Engineer: The target is aspartyl-tRNA synthetase from Nitratireductor: MAGAAMLVVCSLFLQIPQAQAQSVTKGASGYPLPRYASLKSERVNMRVGPGREYQVEWMYLKRGLPMEIIQEYDNWRKVRDAEGNEGWIMHSLLSGSRTAIIAPWEKGEGMIDMLNAANPAAAIVARVEPGVVATVSQCSNGWCELTISGTEGYIRQNQLWGVYPDEDVKG

The starting design is a 71-residue minibinder: MNILPITLADGRPAEVGVEVTVFPDNPDKRKVSYWLVNPSPRFTDKEIRRILKAHEREIRAFADKLVAAAR

This is the structural model for those sequences.
């Protein structure tokens, strides 16, 4: 496979592994794409295109809601919300401050344990409803330190929307 | 059908249709749709977008009233 695939692979393997493995793209801002950001204001319009002439389709009503920036054009950022809706937001309405949503995919009555240390045997400091937005203080080794309404604690990165699985987020 | 009367830049009246979708299980966002009702056939799509852009503040205020009235 390798020998014959290498001759054919001038198009196959070189493109597939490199295109998906890492965040190798930088936007016009010089920052990586994709990346997480948060809403800077309590009312933010998301438009169908990169410009004020494009109609608003979504209006967001929560300061600090995390968004994933996936493209940049001029002063506009294409973002994705936690439910997969995409659109364009002016860059001045986005902050680099990191936040996350606790397990937004959970629709039942399940609660998420917030622990006093970054290990599974640590004591529970709070139980959090899915959908709550938290400030991210730091993330490393699969855990994030979060603040929710003045309470600090740790939750695993895979229970959050707003951080990448292996992402180091510095405090 | 929710209709917002507007005045065009040349003083002529026009109407904007507005719809707002709210989500009880996700109050942090709303979906908004708005359009010019029965636009003159002479308006291009670009001109219609310009008209709607020029009245965004009115449309937003009207949308807020629609949501408040439904509560």
């Amino acid at each position: 496979m390798a020998g014959a695939a290498m001759l054919v692979v001038c198009s196959l393997f070189l493109q597939i592994p490199q295109a998906q493995a890492q965040s190798v793209t930088k936007g016009a801002s010089g920052y990586p794409l994709p990346r997480y950001a948060s809403l800077k204001s309590e009312r933010v319009n998301m438009r169908v295109g990169p410009g004020r002439e494009y109609q608003v389709e979504w209006m967001y009503l929560k300061r600090g809601l995390p968004m994933e920036i996936i493209q940049e054009y001029d002063n506009w950022r294409k973002v994705r919300d936690a439910e997969g809706n995409e659109g364009w937001i002016m860059h001045s309405l986005l902050s680099g401050s990191r936040t996350a949503i606790i397990a937004p995919w959970e629709k039942g009555e399940g609660m998420i344990d917030m622990l006093n240390a970054a290990n599974p045997a640590a004591a529970i400091v709070a139980r959090v409803e899915p959908g709550v937005v938290a400030t991210v203080s730091q993330c490393s080794n699969g855990w994030c330190e979060l603040t929710i309404s003045g309470t600090e604690g740790y939750i695993r990165q895979n229970q959050l929307w707003g951080v990448y699985p292996d992402e180091d987020v510095k405090g | 059908m929710n209709i917002l009367p507007i005045t065009l830049a040349d003083g002529r009246p026009a109407e904007v249709g507005v719809e707002v979708t709210v989500f009880p299980d996700n109050p942090d966002k709303r979906k908004v749709s708005y359009w010019l009702v029965n636009p003159s056939p002479r308006f291009t799509d670009k001109e219609i977008r310009r008209i709607l852009k020029a009245h965004e503040r009115e449309i937003r205020a009207f949308a807020d009233k629609l949501v408040a009235a439904a509560r």

How does it sit on the target?

Analyst: All structures and binding changes here are a computational model's predictions, not observations. The binder's third strand and the loop before it run along a target strand, with binder Asp28, Arg30 and Val32 making backbone hydrogen bonds to target Leu61, Met59 and Glu57, respectively. Binder Phe23, Lys29 and Lys31 gather around target Trp58. The binder's first helix faces several arginines, where its Glu56 and Asp64 form salt bridges with target Arg47 and Arg43.

Engineer: Call the best design so far the template. What does K31R do to it?

Analyst: Predicted affinity is essentially unchanged. Arginine, like lysine, lies against target Glu57 and Trp58 and forms a salt bridge with the glutamate, so either long, positive side chain seems to serve. The template keeps Lys31.

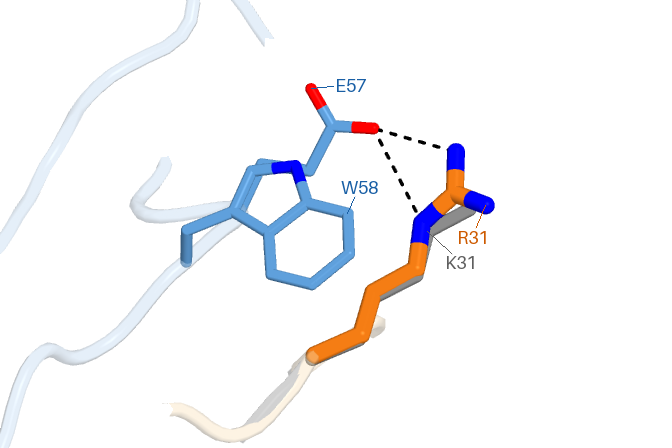
K31R, with the old side chain gray, the new one orange, and target Glu57 and Trp58 blue. Dashes in these pictures mark polar contacts in a single prediction; only those that persist from model to model count as bonds in the text.

Engineer: What about Y34H, further along that strand?

Analyst: The modelled interface deteriorates sharply. Binder Tyr34 rests against target Gln55, bonds to it through its own backbone, and hydrogen-bonds to the backbone of target Val56. The variant has no reliable placement, so it is only an inference that the shorter histidine cannot span this site.

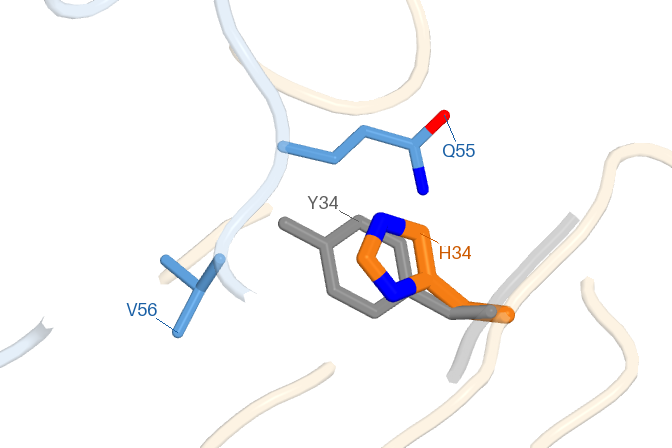
Y34H overlaid on the template's pose, beside target Gln55 and Val56.

Engineer: And V32R?

Analyst: It is strongly disfavored by the calculation. Binder Val32 sits in the paired strand and touches target Met59. With arginine, no dependable pose emerges; a long, charged side chain may be awkward where a compact, nonpolar one sat.

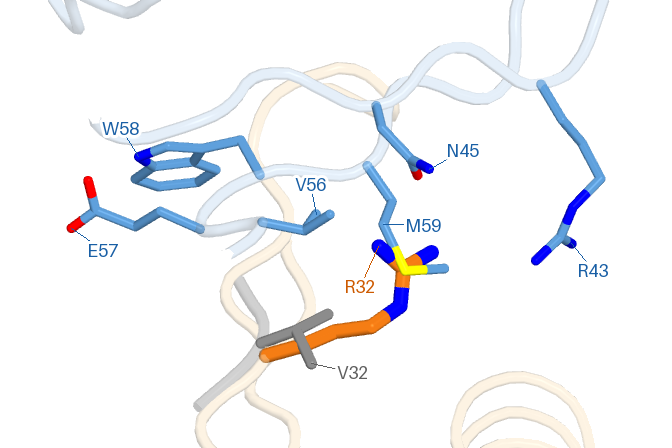
V32R overlaid on the template's pose, near target Val56, Glu57 and Met59.

Engineer: How do K29I and E56Q fare together?

Analyst: Predicted affinity falls steeply. In the binder's strand, Ile29 still touches target Trp58 and Tyr60 but loses lysine's salt bridges to target Asp81 and Glu83. In the helix, Gln56 trades the salt bridge with target Arg47 for hydrogen bonds to that residue and the backbone of target Arg52. Binder Leu52 also gains contact with target Gln55. The lost charge pairs probably outweigh these gains, though neither edit can be blamed alone.

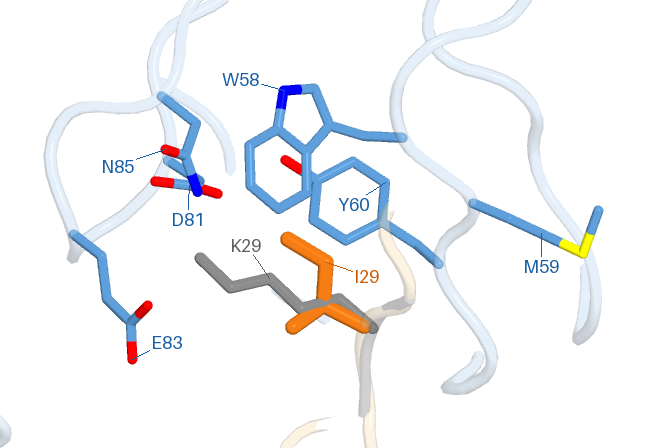
K29I among target Trp58, Tyr60, Asp81 and Glu83.

Engineer: What happens with D28A in the loop?

Analyst: It is predicted to diminish binding. Alanine keeps both the backbone bond to target Leu61 and the contact with target Lys62, so the contacts do not explain the decline.

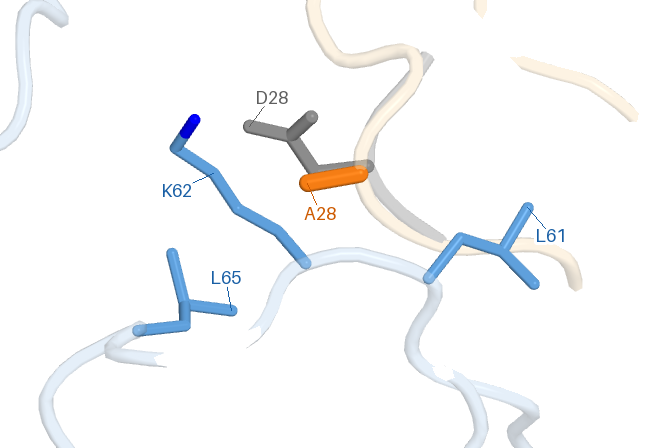
D28A beside target Leu61, Lys62 and Leu65.

Engineer: And K53A in the helix?

Analyst: Predicted affinity rises. Binder Lys53 presses against target Arg52, putting positive charges together, whereas alanine only grazes target Arg52 and Glu53. Relieving repulsion seems worth more than the lost packing. K53A joins the template.

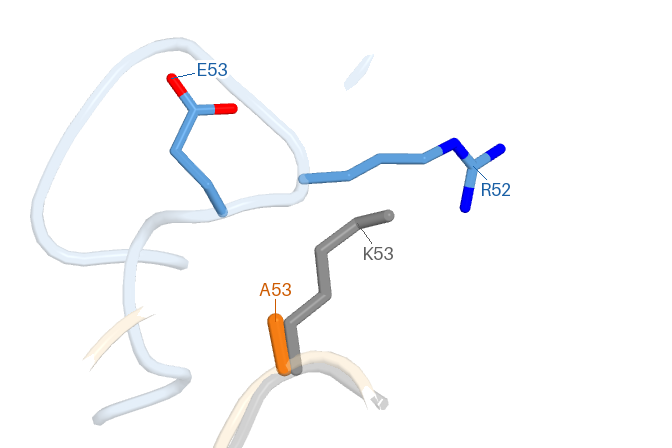
K53A beside target Arg52 and Glu53.

Engineer: What does K29N do on that template?

Analyst: The variant underperforms badly in silico. It cannot be placed with confidence, but short, neutral asparagine presumably replaces neither lysine's reach across target Trp58 and Tyr60 nor its attraction to target Asp81 and Glu83.

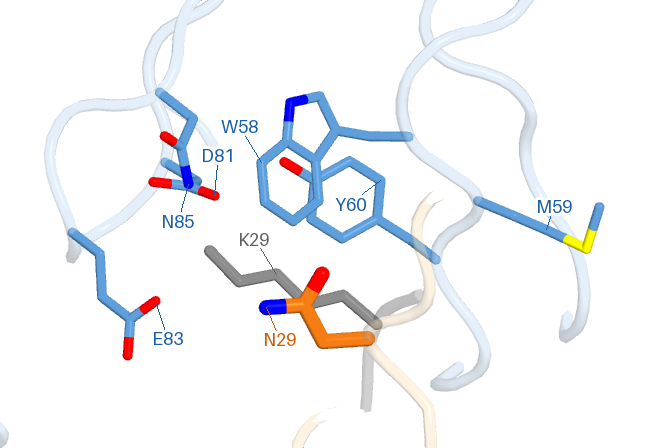
K29N overlaid on the template's pose, near target Trp58, Tyr60, Asp81 and Glu83.

Engineer: How about D28G with R30K?

Analyst: The modelled interface deteriorates. Binder Gly28 keeps its backbone bond but loses touch with target Lys62. Binder Lys30 adds packing against target Met59, yet still holds a positive charge near target Arg43. Glycine may also loosen the loop, although the two edits' effects cannot be separated.

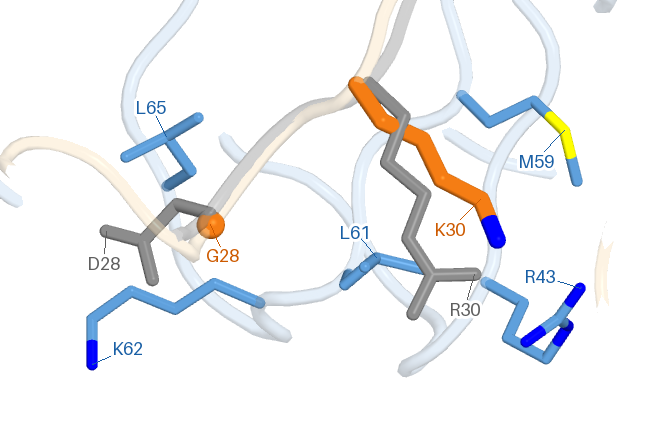
D28G and R30K with target Arg43, Met59, Leu61 and Lys62.

Engineer: What comes of D64Q?

Analyst: Predicted binding holds level. This helix position loses its salt bridge to target Arg43, and glutamine finds no lasting partner. However, binder Arg30 and Arg60 also cease to lie close to that arginine, so lost attraction and eased repulsion may cancel. The template keeps Asp64.

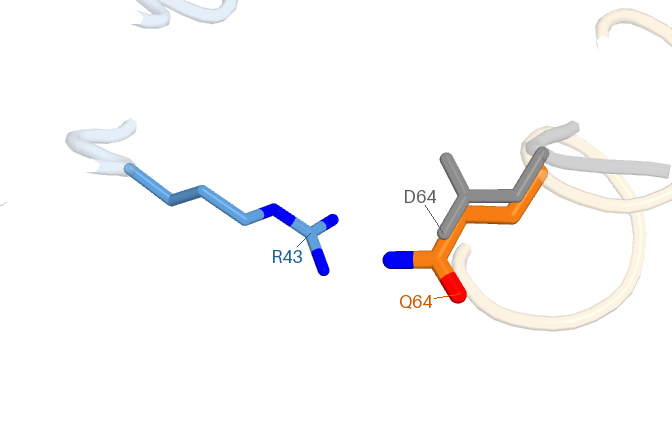
D64Q beside target Arg43.

Engineer: And R49Q, earlier in the helix?

Analyst: It is favored by the calculation. Both arginine and glutamine lie against target Glu53, so this contact offers no clear reason for the gain. R49Q is carried forward alongside K53A.

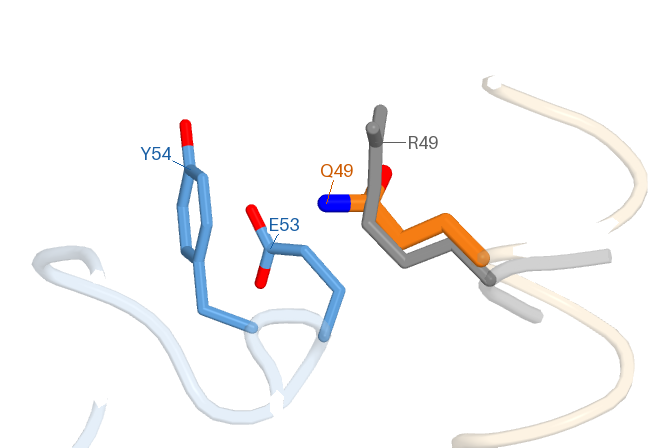
R49Q near target Glu53 and Tyr54.

Engineer: How does K31R behave on this updated template?

Analyst: The calculation again has no preference. Arginine preserves the packing against target Glu57 and Trp58 and the salt bridge to the former, adding nothing new. Binder Lys31 stays.

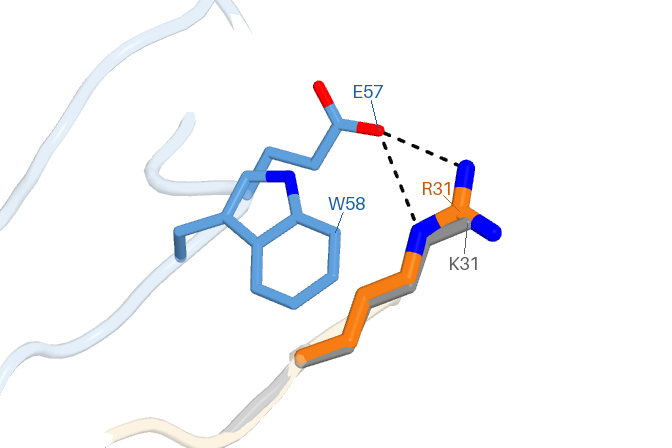
K31R beside target Glu57 and Trp58.

Engineer: What about Y34E?

Analyst: It is predicted to diminish binding greatly. Glutamate retains tyrosine's contacts with target Gln55 but loses the hydrogen bond to the backbone of target Val56, and binder Gln49 parts from target Glu53. Unlike tyrosine's hydroxyl, a carboxylate cannot donate a hydrogen bond. Taken with histidine, this suggests the site prefers a donor with suitable reach.

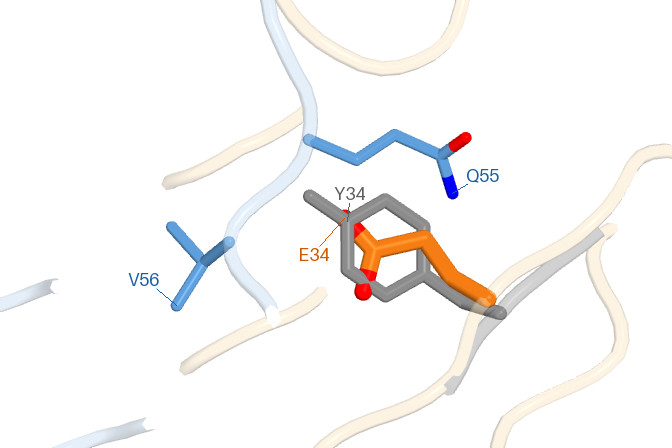
Y34E beside target Gln55 and Val56.

Engineer: And D28M?

Analyst: Predicted affinity stays about the same. Methionine maintains the contacts with target Leu61 and Lys62 and also reaches target Leu65. A negative charge is evidently dispensable here, perhaps because methionine compensates with packing that alanine and glycine cannot offer. The template retains Asp28.

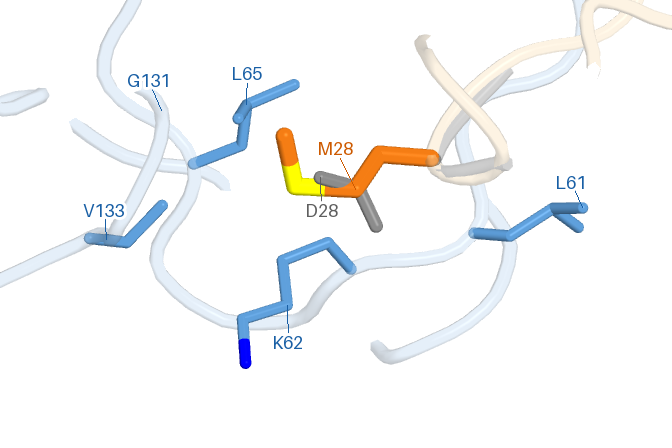
D28M near target Leu61, Lys62 and Leu65.

Engineer: What happens when R30Y and R60L are combined?

Analyst: The modelled interface improves. Both binder arginines sat near target Arg43, and the edits remove those like-charge pairings. In the strand, Tyr30 keeps the backbone bond to target Met59 and the contact with target Leu61, while now also leaning on that methionine. In the helix, Leu60 settles against target Val56 and Met59. Replacing repulsion with nonpolar packing plausibly explains the gain, but the credit belongs to the pair. Both enter the template.

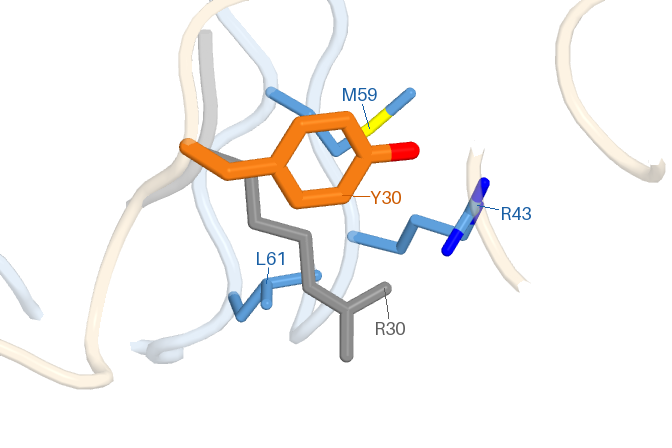
R30Y with target Arg43, Met59 and Leu61.

Engineer: What does A53S do?

Analyst: It performs on a par with the template in silico. Serine, like alanine, only brushes target Arg52 and Glu53, so a small, uncharged residue seems sufficient. Binder Ala53 remains.

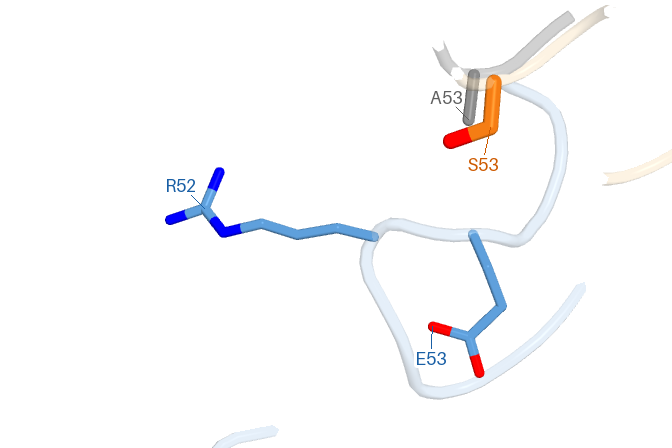
A53S beside target Arg52 and Glu53.

Engineer: And V32I with R57E?

Analyst: There is no appreciable shift in predicted binding. Isoleucine, another branched, nonpolar residue, reproduces what valine does in this template, touching target Val56 and Glu57 and pairing with the latter's backbone. Binder position 57, in the helix, makes no persistent target contact with either charge. Neither edit is kept.

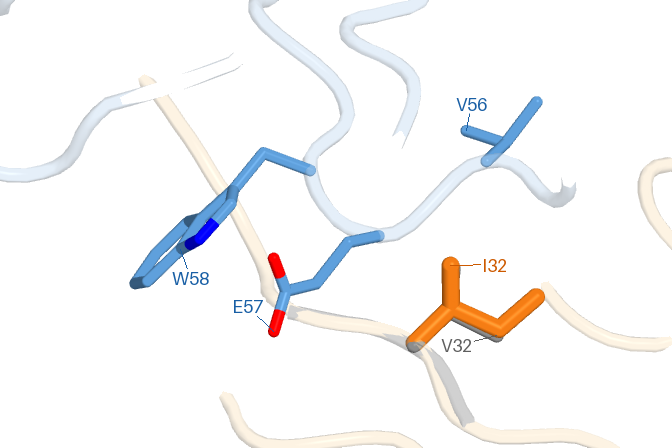
V32I beside target Val56, Glu57 and Trp58.

Engineer: How does L60P fare?

Analyst: Predicted affinity falls. Proline gives up leucine's packing against target Val56 and Met59 and scarcely reaches target Arg43. Lacking a backbone amide hydrogen, it may also disturb the binder's helix.

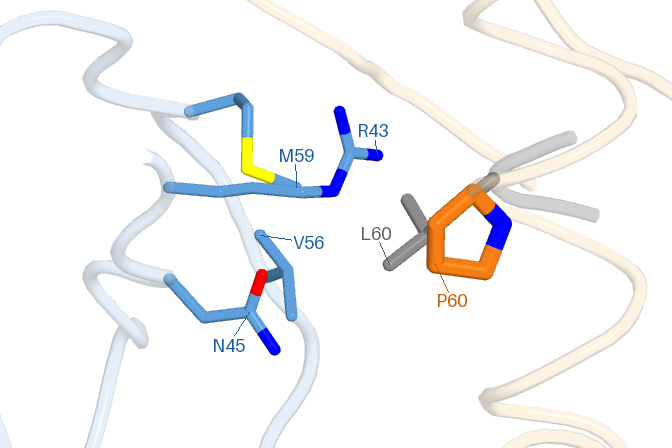
L60P near target Arg43, Val56 and Met59.

Engineer: What about V32R together with Y34Q?

Analyst: The pair underperforms in silico. Binder Arg32 keeps the backbone bond to target Glu57 and contact with target Val56, but no longer packs against the glutamate. Binder Gln34 hydrogen-bonds to target Gln55 and the Val56 backbone, without tyrosine's packing. Elsewhere, binder Leu52 meets target Gln55, while binder Leu60 leaves target Val56. Arginine can thus be accommodated in this setting, and poorer packing may explain the decline, with neither edit isolated.

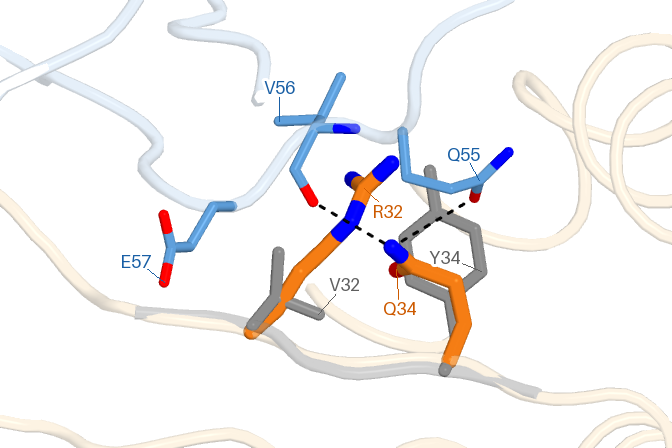
V32R and Y34Q with target Gln55, Val56 and Glu57.

Engineer: Which design ranks highest overall?

Analyst: The template carrying R30Y, R49Q, K53A and R60L, which far outperforms the start in silico: MNILPITLADGRPAEVGVEVTVFPDNPDKYKVSYWLVNPSPRFTDKEIQRILAAHEREILAFADKLVAAAR

Its interface is predicted with confidence. The strand pairing persists, binder Gln49 hydrogen-bonds to the backbone of target Glu53, and the backbone of binder Asp25 bonds to target Lys107.

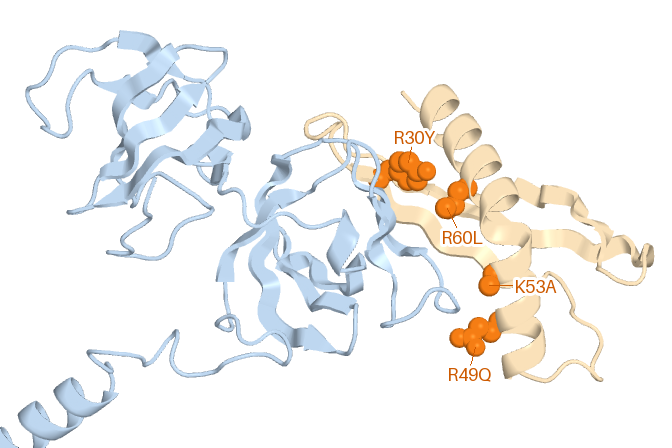
The whole final complex, with the target pale blue, the binder pale orange, and side chains that differ from the start as orange spheres.

Engineer: So what does this target want from a binder?

Analyst: The predictions favor a strand and adjoining loop paired with the backbone of target Glu57, Met59 and Leu61. Along it, they favor binder Lys29, spanning target Trp58 and Tyr60 to reach Asp81 and Glu83, then lysine or arginine at 31, valine or isoleucine at 32, and tyrosine at 34 for both packing and hydrogen bonding. Binder position 28 does better with aspartate or methionine than with a tiny residue.

Near the target's arginines, the calculation prefers less positive charge: a small, neutral residue at binder position 53, and binder Tyr30 with Leu60 covering the nonpolar patch around target Met59. It also prefers glutamine to arginine at binder position 49. The best design keeps Glu56 opposite target Arg47, while its Asp64 appears replaceable. The predictions argue against removing the charge at binder position 29, putting arginine at 32, shortening the side chain at 34, or placing proline in the helix at 60.